# Reading an antibody interface on a bacterial regulator

The target is a transcriptional regulatory protein from Alphaproteobacteria, or possibly one domain of it. Its site is mostly helical and mixes hydrophobic patches with charged and polar side chains.

Target sequence: MNVYYMPGHLIRRLNQMSTQVFSHHVQVAGYDLTPVQFAAMDAVRANPGLDQAGIAALIAYDRATIGGVIDRLEQKGLVTRSISKRDRRAREVALSDMGHKVYQDVLPTIVRVQGEILEGLTDDEQKQFLRLAEKALRSASNSYSKT

Starting antibody Fv: VH: EVQLVESGGGLVQPGGSLRLSCAASGFSFLAYWMNWVRQAPGKGLEWVGEIKHEPHSYTTHYAESVKGRFTISRDDSKNSLYLQMNSLKTEDTAVYYCARDRFGFLLELSLDEDMDPWGQGTTVTVSS VL: DIVMTQTPLSLSVTPGQPASISCKSSQSLVDDGGLLYLNWVLQKPGQSPQRLIYEASIRASGVPDRFSGSGSGTDFTLKISRVEAEDVGVYYCMQDLKGRTFGQGTKLEIK

Modelled complex:
């Protein structure tokens, strides 16, 4: 069996390349953010008042590790936590004023990074690739959510 | 709040020109492809064209009915979409909408509600 | 351009009854990977259009499960299992394989 043609191997290699391209461009732009830290910031920006469990669900990230992501963002002064008005046991997460500024400043770089990840594909191939990936993920999500 | 606001509509004679603008707010405009769609009085929706974002070199595509006469452009620094309409015909009379495309590289990062946002429209009347 | 033809163009339905709208395209909307480039859009009175169904059968977020889409190739159908008063408006099929093209629209009214 040739491991280079296994779907899991190809997906891992694409993720590795995506992370490398992201880290390089974000660092050159003068920011210290990982892909998951940016995804968390975007989720919080678009959905004010989410707690950590809601953020993890929205960005499809592991609940056990999302707390560390939010902790690092808070340490950088990019997010704040407050007690939920709806549930005093929950901590709502929001972007700070600095978080909003950093998000806006870095966004053009993030968009360019996304374009570079698939630049070896034509425009039509990129559209097809993304739609096939979405289709595959819908099937996997339905199987797990049923259990 | 996601908003798209069209402007620049008005009365124009056949053969004239008009430029429409669409101001975007409440979302990351530069991350999305954008569309123009029109609706003639008492008629259905008609797609006018699309413009992609920077990673796709702002490539445009047009409906055959407007190709060669209309030009779509965008200014990501101003969160603005434009439609330049030349050689206008009476059949171009319509309400013109700008709309955010559901597909783009950051569409999966968009946590928008149930609908792709559309503007309220701006009316273009081409009449002698 | 790909031509999209809807039938019927007008539909009057008693509340609680089903409705069905047909859409035919002048060429296949299925690509080499088996992806379907057919969408259903609703324009409620006085509102901007909204997407109901994409990829022929997948409901957009927040769309009730009484809406269902089916079909492949050149023939597609939108079904509403039980029409409600809030469903009034004009329904369009739209292809996004090559540019975009809308059908003529189907006006749904309550009897």
């Amino acid at each position: 069996m040739n491991v280079y043609y296994m779907p899991g191997h190809l997906i891992r290699r694409l993720n590795q390349m995506s992370t490398q391209v992201f880290s390089h461009h974000v660092q050159v732009a003068g920011y210290d953010l990982t892909p998951v830290q940016f995804a968390a910031m975007d989720a919080v920006r678009a959905n004010p008042g989410l707690d950590q469990a809601g953020i993890a669900a929205l960005i499809a990230y592991d609940r056990a590790t999302i707390g560390g992501v939010i902790d690092r963002l808070e340490q950088k002064g990019l997010v704040t936590r407050s007690i939920s008005k709806r549930d005093r046991r929950a901590r709502e997460v929001a972007l700070s004023d600095m978080g909003h500024k950093v998000y806006q400043d870095v966004l053009p770089t993030i968009v360019r990074v996304q374009g570079e990840i698939l630049e070896g594909l034509t425009d039509d191939e990129q559209k097809q690739f993304l739609r096939l990936a979405e289709k595959a993920l819908r099937s996997a999500s339905n199987s797990y959510s049923k259990t | 709040e996601v908003q798209l606001v069209e402007s620049g509509g008005g009365l124009v004679q056949p053969g004239g020109s008009l430029r429409l603008s669409c101001a975007a707010s409440g979302f990351s405009f530069l991350a999305y492809w954008m569309n123009w769609v029109r609706q003639a009085p008492g008629k259905g929706l008609e797609w006018v064209g699309e413009i992609k974002h920077e990673p796709h070199s702002y490539t445009t595509h047009y409906a055959e009915s407007v190709k060669g006469r209309f030009t779509i452009s965008r200014d990501d620094s101003k969160n603005s979409l434009y439609l330049q309409m030349n050689s206008l015909k009476t059949e171009d009379t319509a309400v013109y909408y700008c709309a955010r495309d559901r597909f783009g590289f950051l569409l999966e990062l968009s946590l928008d509600e149930d609908m792709d946002p559309w503007g309220q429209g701006t009316t273009v009347t081409v009449s002698s | 351009d790909i031509v999209m033809t809807q039938t019927p163009l007008s539909l009057s339905v008693t509340p609680g009854q089903p409705a069905s709208i047909s859409c035919k395209s002048s060429q296949s909307l299925v690509d080499d990977g088996g992806l379907l480039y057919l969408n259903w859009v609703l324009q409620k009175p006085g509102q901007s259009p909204q997407r109901l169904i994409y990829e022929a059968s997948i409901r957009a977020s927040g769309v009730p499960d009484r809406f269902s889409g089916s079909g492949s190739g050149t023939d597609f159908t939108l079904k509403i299992s039980r029409v409600e008063a809030e469903d009034v408006g004009v329904y369009y099929c739209m292809q996004d394989l090559k540019g975009r093209t809308f059908g003529q629209g189907t006006k749904l009214e309550i009897k």

All structures and shifts in binding here come from computation, not experiment. Each chain is numbered sequentially. Binder residues carry VH or VL, and residues without a prefix belong to the target.

## CDR-H1, CDR-H3 and CDR-L1

What do VH S28P in CDR-H1 and VH L111K in CDR-H3 do together?

Result: The rank is essentially unchanged, so the start remains the current lead. VH P28 still touches L107 but lacks the hydroxyl for a hydrogen bond to Y103. VH K111 lies against L58, as leucine does.

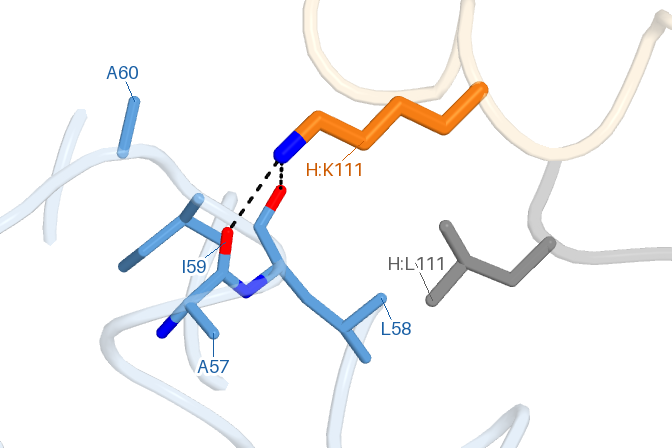
VH L111K near A57, L58, I59 and A60, with the old binder laid onto the new pose (old side chain gray, new orange, target residues blue). Throughout, dashed lines are the polar contacts of just the one model drawn; the text follows the consensus of the predictions, so the two can differ.

How does VL L35Q in CDR-L1 fare?

Result: It ranks far lower and is dropped. The leucine rests against Q128, R131 and L132, whereas the mutant cannot be placed reliably. Polar glutamine probably suits that surface poorly.

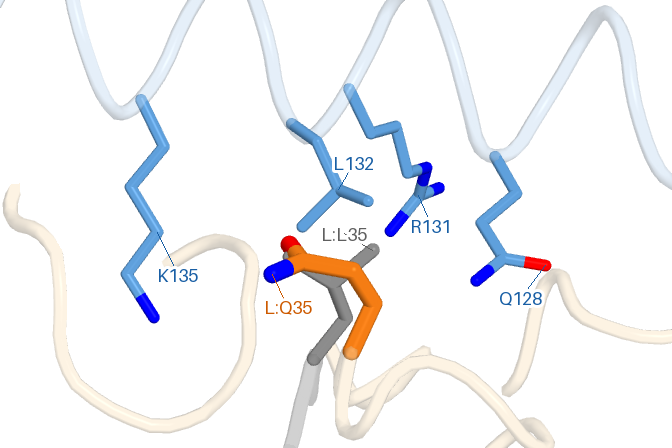
VL L35Q with Q128, R131, L132 and K135.

What follows from VH L30I in CDR-H1 plus VL G33A in CDR-L1?

Result: The predicted effect is positive, and this design becomes the current lead. Either isomer at VH 30 meets L107, P108 and V111, while VL 33 still only grazes Q128 and L132. The contacts neither explain the gain nor single out one mutation.

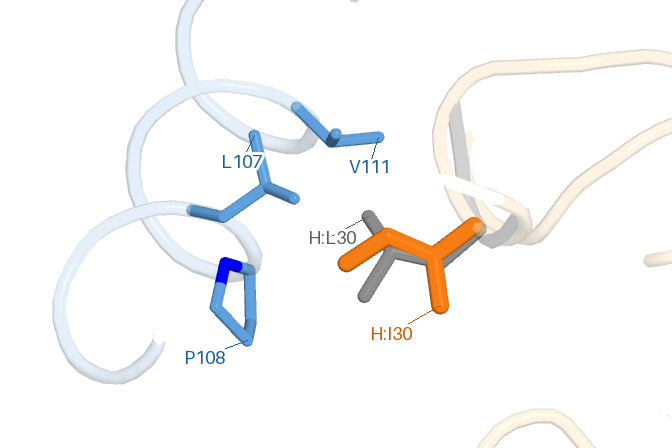
VH L30I beside L107, P108 and V111.

How do VL L35W and VL Y37F, both in CDR-L1, compare with the current lead?

Result: They are predicted to weaken binding greatly and are discarded. In the current lead, VL L35 covers Q128, R131 and L132, and VL Y37 meets K127 and R131. The mutant's placement is uncertain; tryptophan's bulk, the missing hydroxyl or both could be responsible.

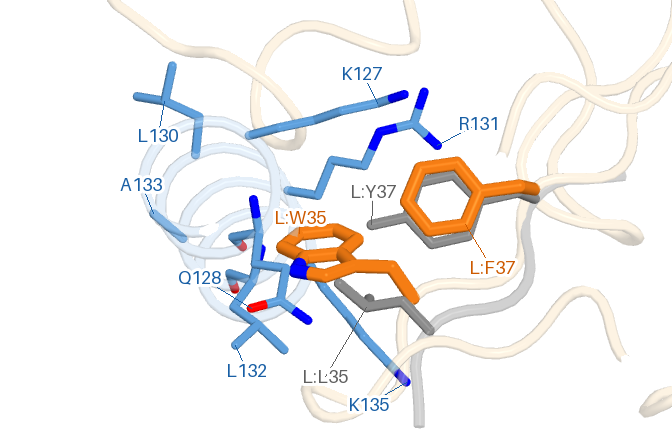
VL L35W and VL Y37F laid onto the earlier pose, near K127, Q128, R131 and L132.

## CDR-H2, CDR-H1 and CDR-L3

What is the effect of VH E54L in CDR-H2?

Result: The design ranks lower, so glutamate stays. Its salt bridge with R112 gives way to a glancing leucine contact, and the bridge from VL E55 to R138 also disappears. Charge pairing likely matters here.

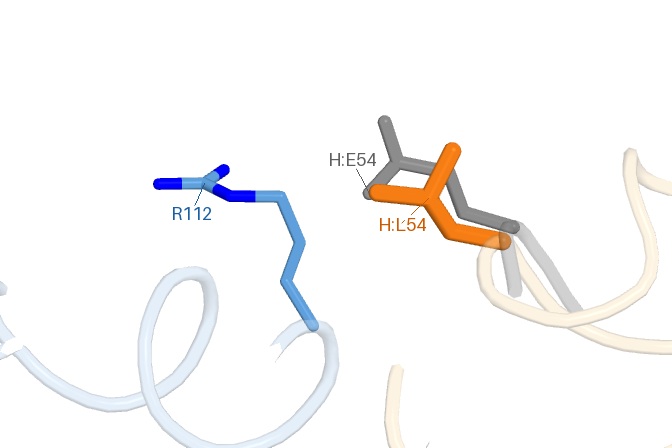
VH E54L beside R112.

What does VH S28P do alone?

Result: It is predicted to strengthen binding and joins the current lead. Proline gives up the Y103 hydrogen bond, keeps L107 and reaches R45, and its ring may steady CDR-H1. VH L111K could mask this benefit in the earlier pairing, though the backgrounds also differ.

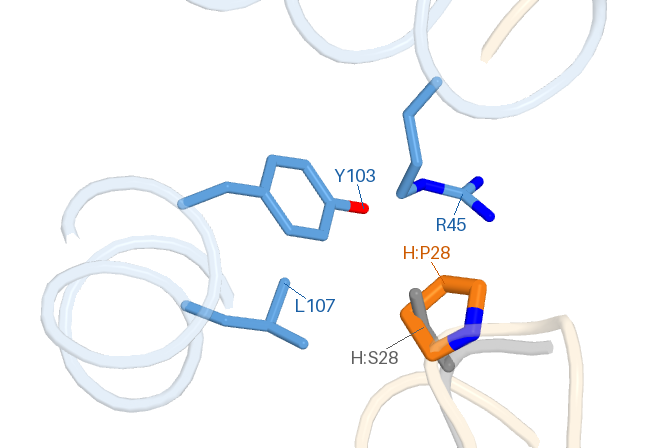
VH S28P with R45, Y103 and L107.

How does VH H53I in CDR-H2 fare alongside VL L97K in CDR-L3?

Result: The pair ranks higher, and both are carried forward. VH 53 only brushes V111 before and after, and VL 97 loses its faint touch on K127, so the benefit may be indirect. Elsewhere, VH W33 gains packing against K127 and VH K52 against D123. However, VH R102 approaches the similarly charged R138, VL Y37 leaves K127, and VL Y54 loses its hydrogen bond to R138.

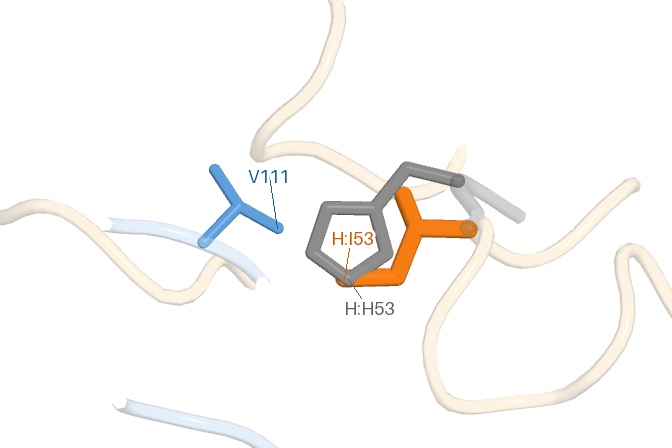
VH H53I next to V111.

## CDR-L2, CDR-L1 and CDR-H3

What happens with VL I58E in CDR-L2?

Result: The predicted effect is neutral, and isoleucine stays. Glutamate keeps the contact with R138 and adds a salt bridge to it, while VH K52 loses packing against D123. That loss, or the cost of shedding water from the charges, may cancel the gain.

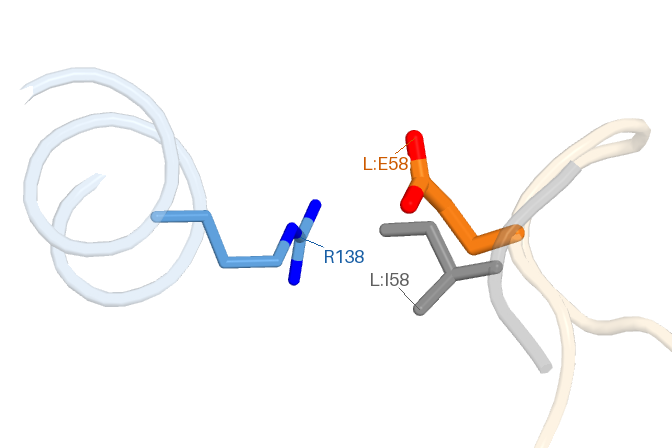
VL I58E beside R138.

Where does VL D31L in CDR-L1 rank?

Result: It ranks lower and is not kept. A hydrogen bond to Q128 becomes simple packing, suggesting that a polar partner suits this glutamine better. Other contacts shift too: VH K52 and VH D101 gain salt bridges with D124 and K127, respectively, while VH L109 leaves D42.

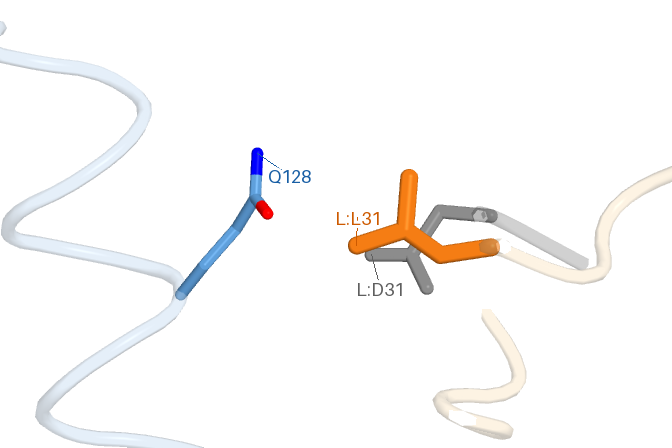
VL D31L next to Q128.

What comes of VH F105L with VH L109A in CDR-H3?

Result: The rank holds about level, and neither is adopted. VH 105 keeps Q114 but loses G115 and L130. VH 109 keeps L58 but loses D42, A43 and a backbone hydrogen bond to N47. New packing elsewhere, against D123, Q126 and K127, may compensate for the smaller side chains.

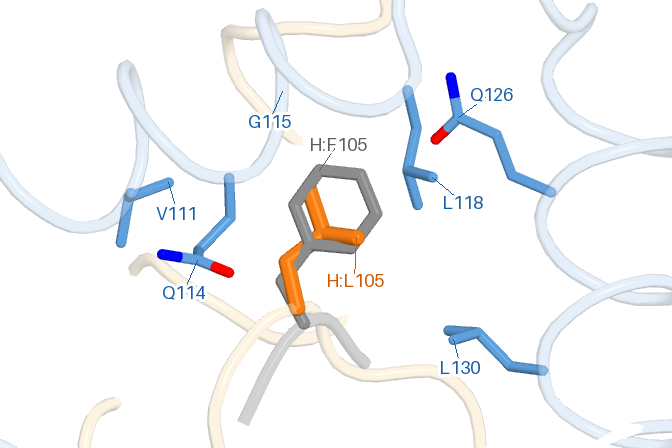
VH F105L near Q114, G115, L118 and L130.

## CDR-H2 with CDR-L1, CDR-H1 and CDR-L2

How does VH E54W combine with VL L35Y?

Result: The predicted effect is strongly negative, and the current lead stands. No dependable pose emerges. Tryptophan cannot reproduce the R112 salt bridge, and tyrosine may fit poorly against Q128, R131 and L132, but their shares cannot be separated.

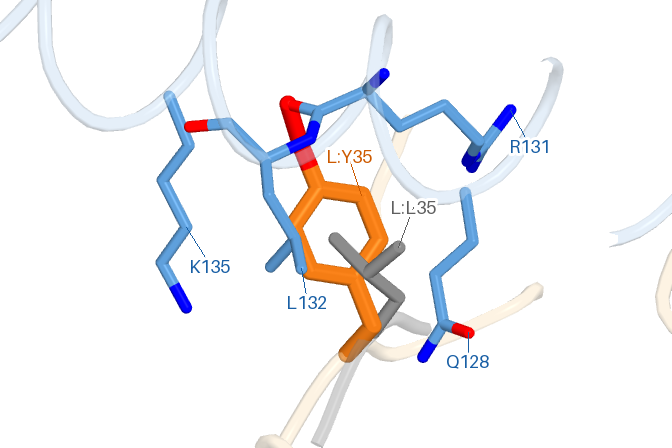
VL L35Y with Q128, R131, L132 and K135.

What about VH I30S in CDR-H1 with VH P55E in CDR-H2?

Result: This design ranks much lower and is set aside. In the current lead, VH I30 covers L107, P108 and V111, and VH P55 meets V111 and G115. The mutant has no trustworthy pose, plausibly because polar and charged groups mismatch this hydrophobic patch.

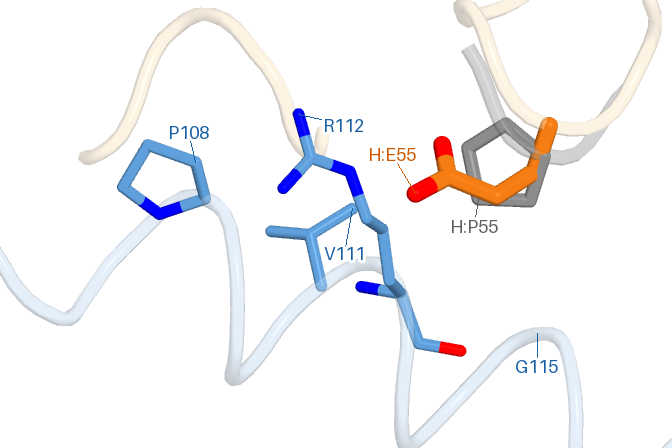
VH P55E laid onto the earlier pose, near P108, V111, R112 and G115.

What do VH I53R and VL L35I do together?

Result: They are predicted to weaken binding sharply, so neither is kept. The mutant's contacts are unresolved. Arginine may bring charge near V111, while isoleucine's branching may spoil the fit that leucine has with Q128, R131 and L132.

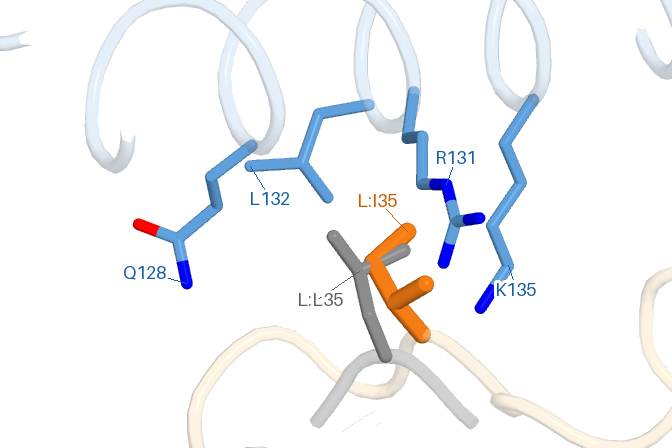
VL L35I beside Q128, R131, L132 and K135.

How does VH H56K in CDR-H2 fare with VL E55W in CDR-L2?

Result: The predicted effect is negative, leaving the current lead in place. VH 56 trades packing against D123 for a salt bridge and retains its Q126 hydrogen bond. VL W55 lies on E134 and K135, removing a like-charge approach to E134 but also the R138 salt bridge. That missing bridge, or packing lost elsewhere at G115, D123 and K127, may outweigh the gains.

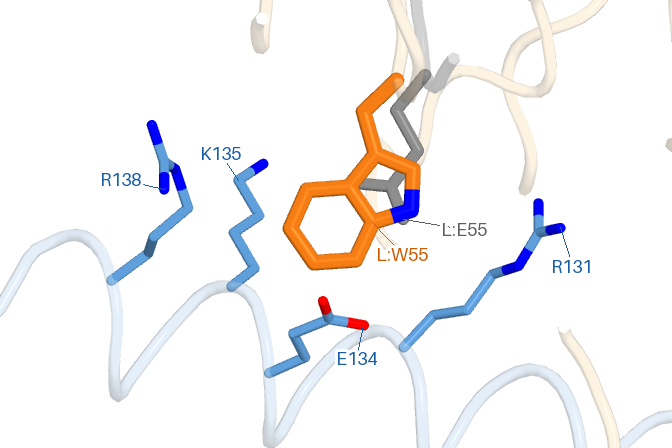
VL E55W with R131, E134, K135 and R138.

Where does VH H56N plus VL L35F rank?

Result: It ranks far lower and is dropped. VH N56 preserves histidine's contacts and adds a hydrogen bond to D123. VL F35 keeps R131 and L132 but exchanges Q128 for K135, and VL D32 loses its hydrogen bond to Q128. Disruption around Q128 is a plausible cause, though neither mutation is isolated.

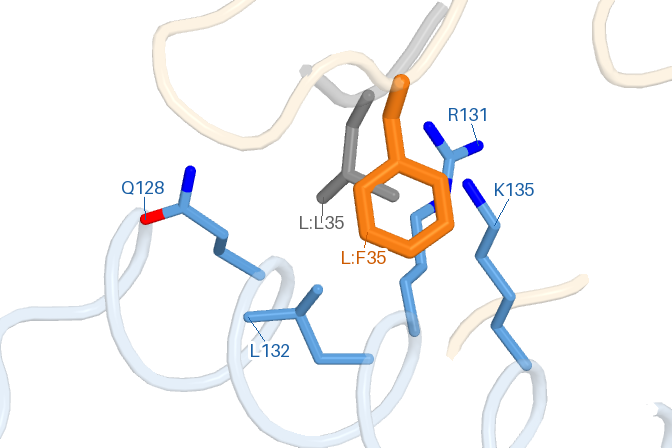
VL L35F near Q128, R131, L132 and K135.

## CDR-H3

What follows from VH L109A with VH L111P?

Result: Predicted binding is about the same, and the current lead is retained. VH A109 keeps its backbone hydrogen bond to N47 but leaves D42, A43 and L58. VH P111 loses both L58 and its own backbone bond, only skimming N47. These contacts appear to contribute little.

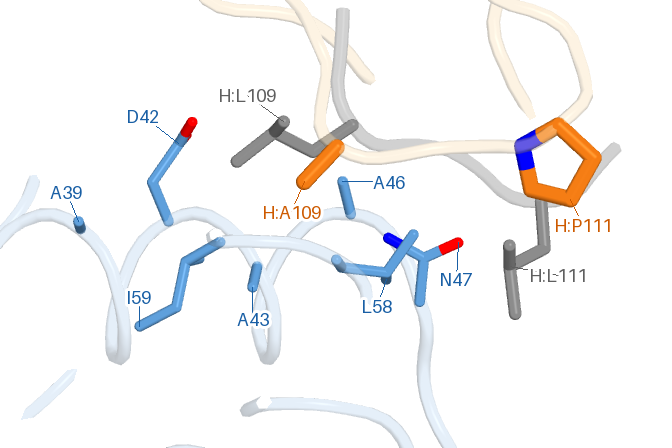
VH L109A and VH L111P near D42, A43, N47 and L58.

## The whole interface

The best design carries VH S28P, VH L30I, VH H53I, VL G33A and VL L97K. It ranks far higher than the start, and its interface is predicted with confidence.

Final sequence: VH: EVQLVESGGGLVQPGGSLRLSCAASGFPFIAYWMNWVRQAPGKGLEWVGEIKIEPHSYTTHYAESVKGRFTISRDDSKNSLYLQMNSLKTEDTAVYYCARDRFGFLLELSLDEDMDPWGQGTTVTVSS VL: DIVMTQTPLSLSVTPGQPASISCKSSQSLVDDAGLLYLNWVLQKPGQSPQRLIYEASIRASGVPDRFSGSGSGTDFTLKISRVEAEDVGVYYCMQDKKGRTFGQGTKLEIK

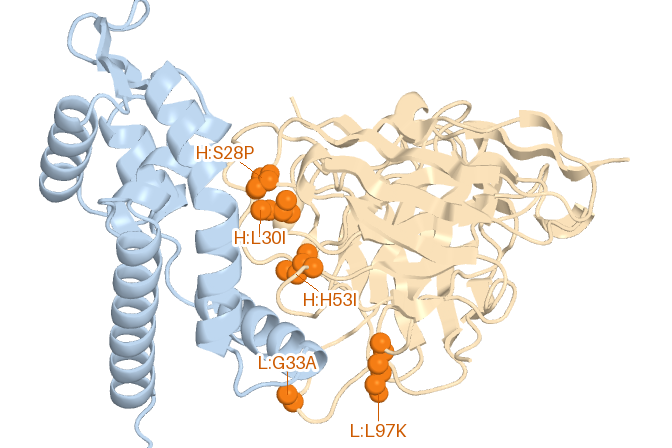
The final complex, with the target pale blue, the binder pale orange and side chains that differ from the start as orange spheres.

The predictions favor leucine at VL 35, against Q128, R131 and L132. Every design replacing it ranks far lower, although only glutamine is tested alone. They also favor nonpolar side chains along the stretch from L107 to G115: proline at VH 28 and, on evidence from paired mutations, isoleucine at VH 30 and proline at VH 55.

Around these patches, the preferred partners are an acid at VH 54 for R112, a hydrogen-bonding residue at VL 31 for Q128, and possibly an acid at VL 55 for R138. VH 105, VH 109, VH 111 and VL 58 tolerate the mutations tried. The predictions argue against putting polar groups on the hydrophobic patches, swapping polar partners for hydrophobic ones, or assuming that an extra salt bridge will help.